Designing a minibinder against an ArsR family regulator

The target, an ArsR family transcriptional regulator from Murinocardiopsis flavida: MIFMLTSEQRLSAIHRLGRALADPTRCRLLLALLDGPGYPAQLADDLGLTRQNVSNHLACLRECGLVGTSARGRQVSYALVDDSLAHALNDLLRVVWGTAAEHVPPGETVPVAPS

The starting design, a minibinder of 94 residues: MSKGERIRKEAKEIADEAVSNAGNPGAPDAAEIRFYDEFADEEVSDKQFEVIKEIVEVLKEIYEKYKGKEKPEEAAEEALEVLKELYEKLKKLE

Modelled complex:
Amino acid sequence: MIFMLTSEQRLSAIHRLGRALADPTRCRLLLALLDGPGYPAQLADDLGLTRQNVSNHLACLRECGLVGTSARGRQVSYALVDDSLAHALNDLLRVVWGTAAEHVPPGETVPVAPS
Amino acid sequence: MSKGERIRKEAKEIADEAVSNAGNPGAPDAAEIRFYDEFADEEVSDKQFEVIKEIVEVLKEIYEKYKGKEKPEEAAEEALEVLKELYEKLKKLE
């Protein structure tokens, strides 16, 4: 996406991401894929999910445009659609969960500036 | 149970769920993902795998014919008959 998006396109993109992230299982899948491509059977085993459940959620993630596929013979691996998404997911984790101030004992101060 | 009979049973189970959910826009994609994941195994012969691919294409056809309809099984009687033929073909490829 190297050209300007319309307001409607921007809303659609954010909305698709929000729908994908609203389900804990899809979040677990996206986080697993940050570590690299995966196969549905292995993702199911690693996450303690059924193969059908993983297939359902991968279909949703592909429809939302967040994951892509790569075929090698009969095997199809799934990966995040590009590095920009991986960076965005990592940045999201830092912004929302990166402050230590919520765990500071009473009477201590914590640096607040994100930059 | 023979290898071909087990493959046929598993394929039928996956396809039955996909047909039951054919009103859901994601159902054909989920079925495709599941079929290729389930049957990528080396124990599935190339001929059996070609039949698996035919099943996936029939499921996509069922979805396209009847998306938005309440009872896709009734609307897809011809395609369901093709599925039965494909299941028998899998059985014979043991």
């Amino acid at each position: 996406m190297i050209f300007m998006l319309t307001s409607e396109q921007r809303l659609s993109a954010i909305h698709r991401l929000g729908r994908a992230l609203a389900d804990p299982t899809r979040c677990r899948l996206l986080l697993a894929l940050l570590d690299g491509p995966g196969y549905p059977a292995q993702l199911a085993d690693d996450l303690g999910l059924t193969r059908q459940n993983v297939s359902n959620h991968l279909a949703c993630l592909r429809e939302c445009g967040l994951v892509g596929t790569s075929a090698r013979g009969r095997q199809v691996s799934y990966a995040l659609v590009d590095d920009s998404l991986a960076h965005a997911l990592n940045d999201l984790l830092r912004v929302v969960w990166g402050t230590a101030a919520e765990h500071v004992p009473p009477g201590e101060t914590v640096p607040v500036a994100p930059s | 149970m023979s290898k071909g009979e087990r493959i046929r049973k598993e394929a039928k189970e996956i396809a039955d769920e996909a047909v039951s959910n054919a009103g859901n826009p994601g159902a054909p994609d989920a079925a495709e993902i599941r079929f290729y994941d389930e049957f990528a195994d080396e124990e599935v012969s190339d001929k059996q795998f070609e039949v698996i691919k035919e099943i996936v294409e029939v499921l996509k056809e069922i979805y396209e014919k009847y998306k938005g309809k309440e009872k896709p099984e009734e609307a897809a009687e011809e395609a369901l008959e093709v599925l039965k033929e494909l299941y028998e073909k899998l059985k014979k490829l043991e």

The site was largely helical, taking in target residues P40, A41, R51, Q52, S55, N56, L58, A59, C60, R62 and E63. Strands contributed Q75 and Y78, and loops Y39 and R74. The starting binder laid its second helix across this surface, while the following loop and the start of its third helix gathered around target R74.

Every structure and outcome here is a computed prediction, with no affinity measurement behind it. Each trial was made on the running best and compared with it, beginning with the starting design.

Trial 1. D29F/I33V had a strongly negative predicted effect. In the binder's second helix, D29 had formed a salt bridge with target R62 while lying near the like charge of target E63. Binder I33 had nestled against target P40, S55, L58, A59 and Y78. The variant could not be placed on the target with confidence. Phenylalanine cannot make the salt bridge, and valine, a carbon shorter than isoleucine, may have underfilled that mostly nonpolar patch. Since the mutations came together, neither could be blamed alone.

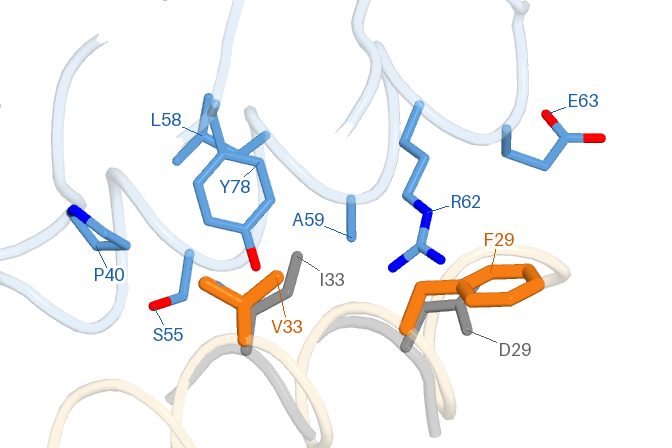
D29F/I33V beside target P40, S55, L58, A59, R62, E63 and Y78, with old side chains in gray, new ones in orange and target residues in blue. These views use one predicted model apiece and draw its polar contacts as dashes; a bond that most other predictions lack is treated as absent in the text.

Trial 2. D37E underperformed by a wide margin in silico. From the second helix, binder D37 had rested against target P40 and A41, hydrogen bonded to the backbone of A41 and formed a salt bridge with target R51. With glutamate there, no reliable binding pose emerged. The charge was unchanged, which points to geometry: an extra methylene probably carried the carboxylate past the spot where it could meet both the backbone and the arginine.

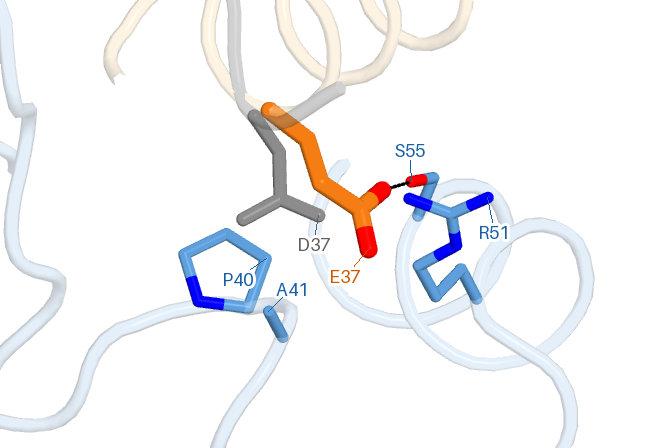
D37E with target P40, A41, R51 and S55.

Trial 3. For S45D, in the loop after the binder's second helix, the predicted effect was negative. S45 had hydrogen bonded to target R74 through its backbone, and the aspartate kept that bond, so the contacts did not explain the loss. An acid near an arginine can look attractive, but this one gained no salt bridge, and binder D46 already supplied one next door.

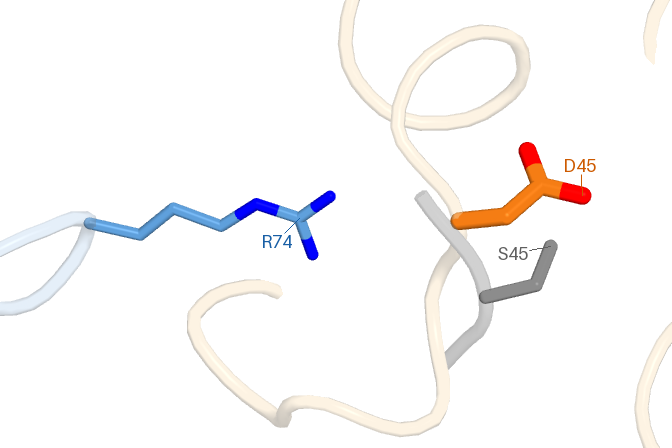
S45D with target R74.

Trial 4. A40D underperformed the running best in silico. Binder A40, at the end of the second helix, had sat against target R74, whereas the variant's position on the target was uncertain. A methyl group can lie close to an arginine without needing a polar partner. A carboxylate in the same space may have been too bulky, or costly to strip of water.

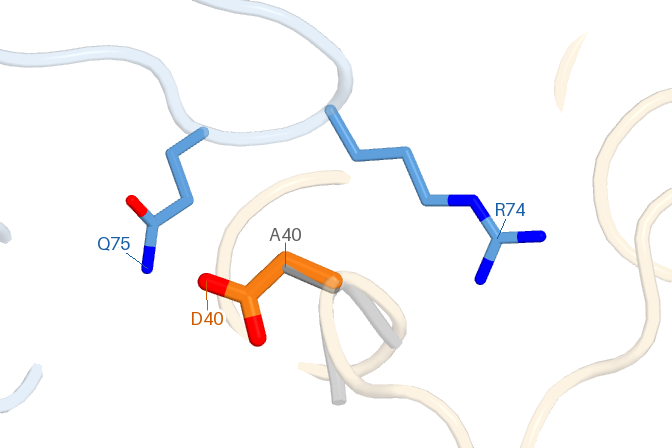
A40D with target R74 and Q75.

Trial 5. The predicted effect of F49I was negative, and large. F49, in the binder's third helix, had lain against target R74, and the isoleucine variant gave no trustworthy model of the complex. An aromatic ring offers arginine a flat face and the chance of a cation-π interaction. Isoleucine is also hydrophobic but offers neither, suggesting that the ring itself mattered.

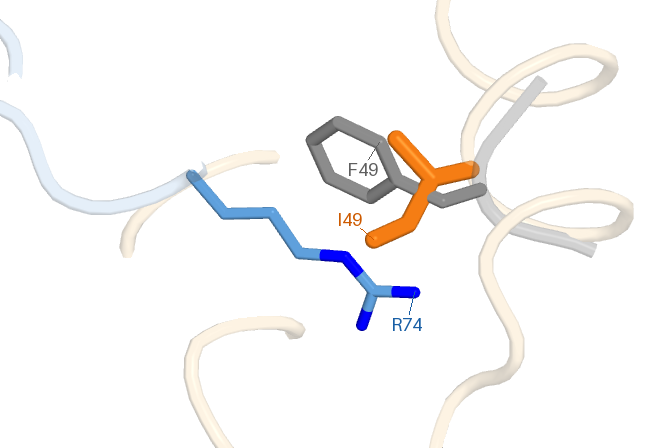
F49I, laid onto the earlier design's pose, with target R74.

Trial 6. With E17R, in the binder's first helix, the design underperformed in silico. E17 had packed against target Q52. The arginine kept that packing and added a hydrogen bond to Q52, while binder Y36 picked up a contact with target V76. These gains did not account for the result. Adding positive charge opposite an arginine-rich site may have carried a cost, but the firmer lesson was that extra contacts need not improve a design.

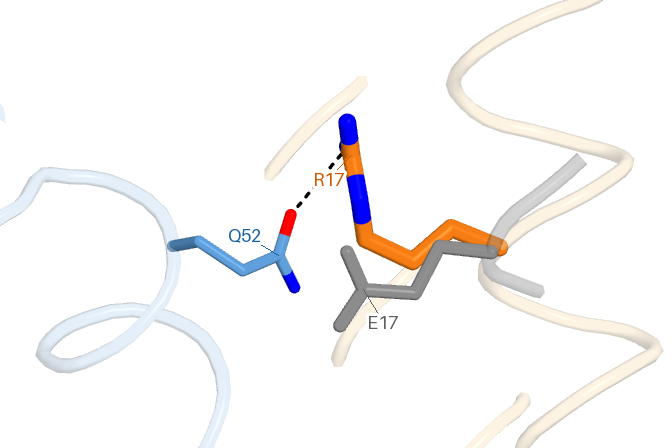
E17R with target Q52.

Trial 7. R34D had a sharply negative predicted effect. In the second helix, binder R34 had stretched along target R51 and hydrogen bonded to target Q52. The aspartate variant lacked a dependable pose. Although an acid might seem a better neighbor for R51, binder D37 and E38 already paired with that residue. The short aspartate probably gave up the packing surface of the long side chain while crowding more negative charge onto the helix.

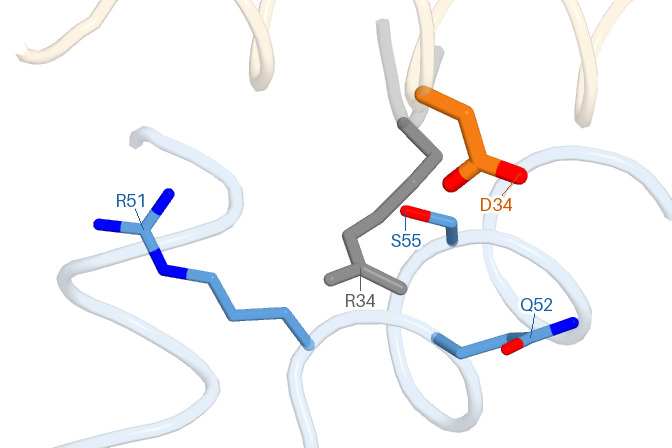
R34D with target R51, Q52 and S55.

Trial 8. E32Q/A40Q, both in the second helix, underperformed in silico. Binder E32 had formed a salt bridge with target R62, which the neutral glutamine only grazed. At binder position 40, glutamine kept alanine's contact with target R74 and also reached Q75. The lost charge pair was one possible cause, and extra bulk at position 40 another that would also fit A40D. This trial could not separate them.

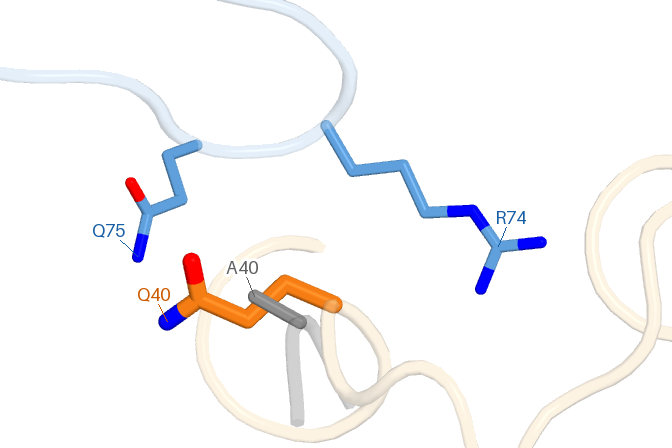
A40Q with target R74 and Q75.

Trial 9. G26F/R34Y outperformed the starting design in silico and became the running best. Binder G26, early in the second helix, had scarcely reached target A59, but phenylalanine spread across A59, C60 and E63. Tyrosine at binder position 34 gave up arginine's hydrogen bond to target Q52 and packed against both R51 and Q52. Binder A30 also gained a contact with target S55. Plausibly, one ring covered unused surface, while the other preserved bulk beside R51 without bringing a like charge. How the benefit divided between them was unknown.

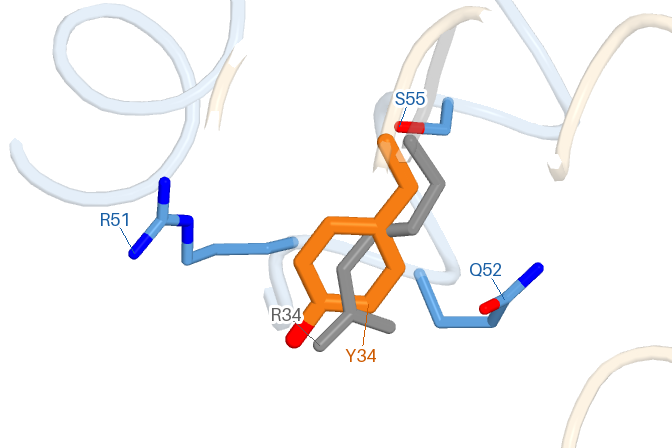
R34Y with target R51, Q52 and S55.

Trial 10. D41Q fell far short of the new running best in silico. Binder D41, in the loop after the second helix, had made a backbone hydrogen bond to target R74, and the variant could not be confidently positioned. Glutamine has the same backbone atoms, so that contact alone did not explain the drop. Aspartate often steadies helix ends and turns, and here it may have shaped the loop or added useful negative charge near the arginine.

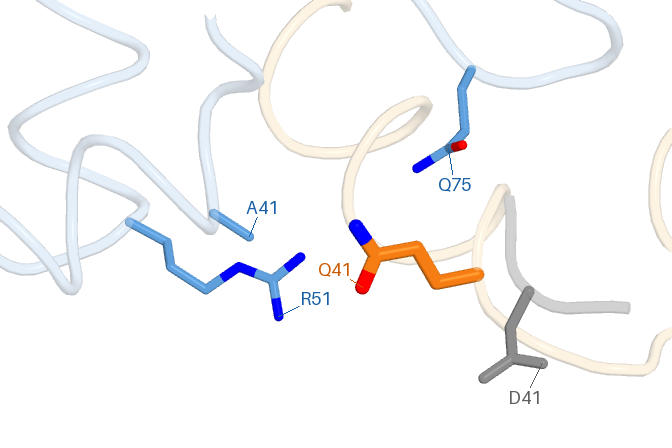
D41Q with target A41, R51 and Q75.

Trial 11. For F26M/D37V, the predicted effect was heavily negative. Binder F26 had covered target A59, C60 and E63, while binder D37 had touched P40, hydrogen bonded to the A41 backbone and paired with R51. No convincing pose remained. Valine's side chain can make neither polar interaction, and methionine trades a rigid ring for a flexible chain. The earlier sensitivity to D37E made position 37 the likelier culprit, though neither mutation was tested alone.

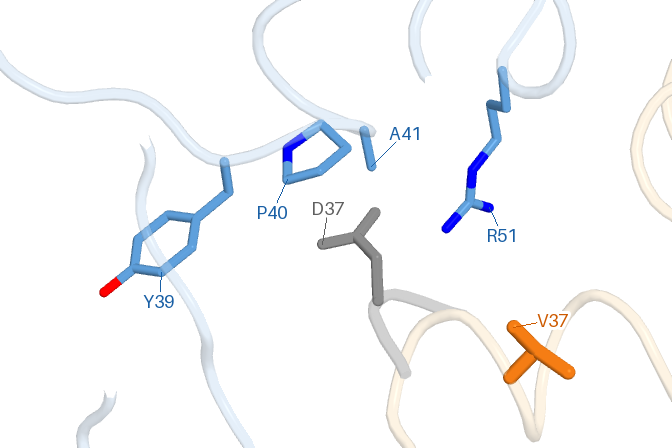
D37V, laid onto the earlier design's pose, with target Y39, P40, A41 and R51.

Trial 12. D37E, this time on the design carrying F26 and Y34, again underperformed badly in silico. The binder's aspartate had still been contacting target P40, the A41 backbone and R51, and lengthening it again left the binding mode unresolved. The same result in both backgrounds strengthened the inference that this spot needed aspartate's reach as well as its charge.

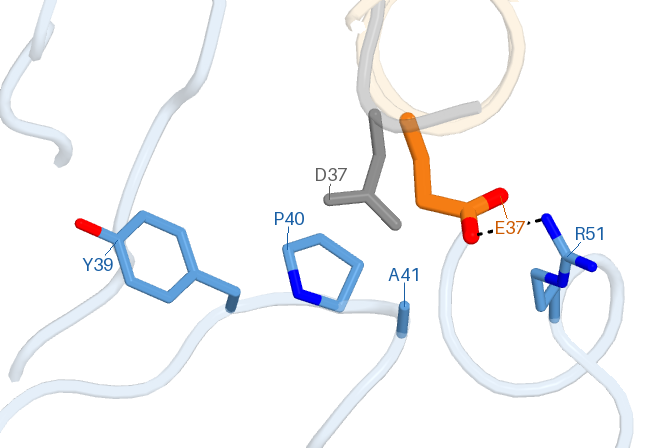
D37E with target Y39, P40, A41 and R51.

Trial 13. V82A had a positive predicted effect and was carried forward. This position, in the binder's fourth helix, made no lasting contact with the target as either valine or alanine. Elsewhere, binder N21 and N24 both gained hydrogen bonds to target N56. Alanine is smaller and favors helices more than valine does, so it may have let the fold settle a little differently, but any such effect on the interface was indirect.

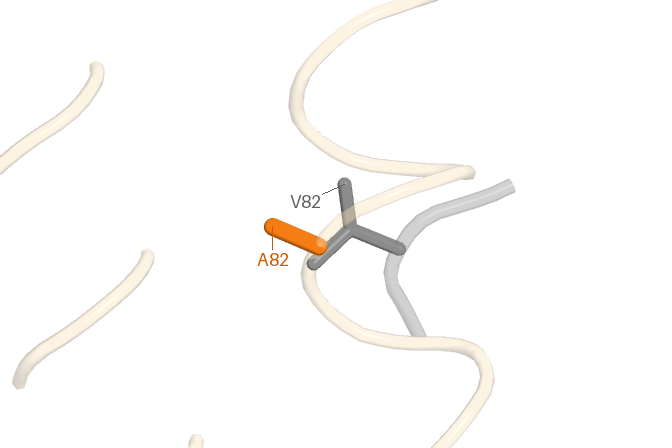
V82A, with no target residue close enough to be drawn.

Trial 14. A30T/Y34N substantially underperformed the running best in silico. In the second helix, binder A30 had fitted against target S55 and N56, and binder Y34 against R51 and Q52. The variant's placement was unreliable. Threonine's branched side chain may have crowded a close approach, while asparagine lacked the ring's broad surface. The latter would agree with R34D, another short replacement, although either mutation could have been responsible.

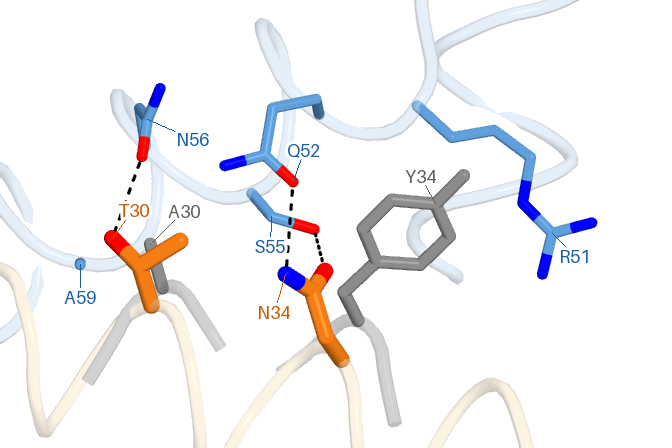
A30T/Y34N with target R51, Q52, S55, N56 and A59.

Trial 15. E17M brought a large negative predicted effect. Binder E17 had leaned on target Q52, whereas methionine made only glancing contact, and the hydrogen bonds from binder N21 and N24 to target N56 disappeared. Looser contact could not be the whole story at this position, because E17R had kept its packing and also lost ground. Both mutations removed a negative charge, which may have helped hold the first helix near this basic site.

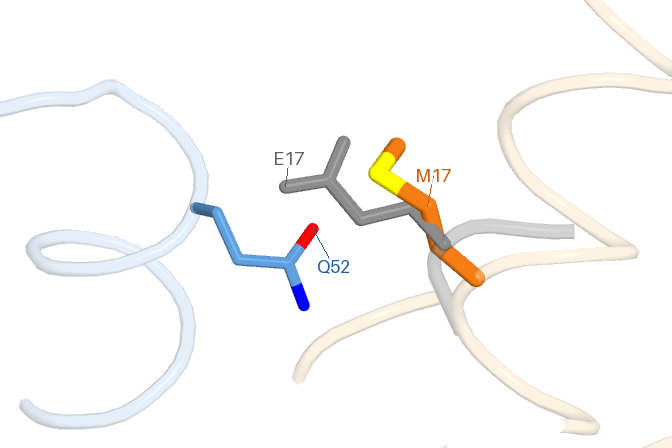
E17M with target Q52.

Trial 16. A30G outperformed the running best in silico and was kept. Binder A30 had packed against target S55 and N56, while glycine only brushed S55, N56 and A59. The hydrogen bonds from binder N21 and N24 to target N56 were lost, as was the salt bridge between binder E32 and target R62. The contacts therefore did not explain the gain. Removing the methyl group may have eased a tight fit between the helices, which would be consistent with the poor showing of the variant containing A30T.

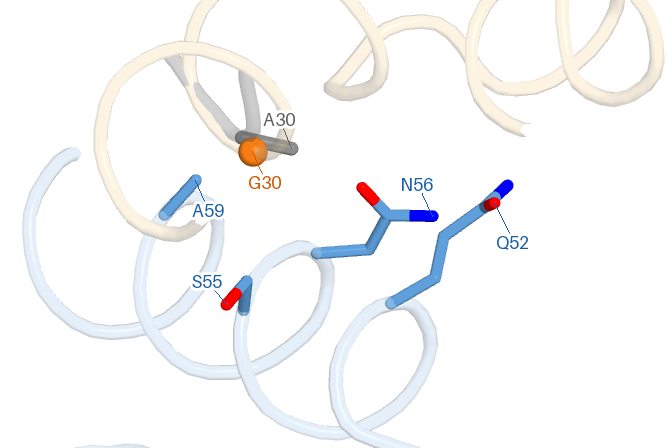
A30G with target Q52, S55, N56 and A59.

The best design overall carried G26F/A30G/R34Y/V82A. It far outperformed the starting design in silico, and its interface was predicted with confidence.

Its sequence: MSKGERIRKEAKEIADEAVSNAGNPFAPDGAEIYFYDEFADEEVSDKQFEVIKEIVEVLKEIYEKYKGKEKPEEAAEEALEALKELYEKLKKLE

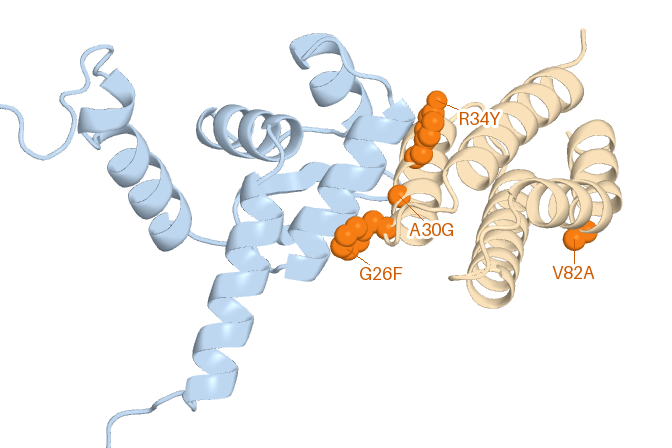
The whole final complex, with the target in pale blue, the binder in pale orange and side chains that differ from the start as orange spheres.

For this target, the predictions favored an interface built on the binder's second helix. Binder I33 covered the patch around target P40, L58, A59 and Y78. D37 met the target's A41 backbone and R51, with binder E38 also pairing with R51. The aromatic residues F26 and Y34 were favored as a pair, the first over target A59, C60 and E63 and the second against R51 and Q52. Between them, binder position 30 did best with glycine.

Around target R74, the predictions favored a small binder residue at position 40, backbone hydrogen bonds from D41, V44 and S45, a salt bridge from D46 and an aromatic ring at 49. They also preferred glutamate at binder position 17, facing target Q52, and alanine at 82, away from the interface. Salt bridges to target R62 appeared dispensable, since the best design had none.

The predictions argued against lengthening D37, replacing D41 with glutamine, giving up the ring of F49 or putting a short polar residue at binder position 34. They also discouraged adding acids simply because an arginine was nearby: new aspartates at binder positions 34, 40 and 45 all underperformed in silico.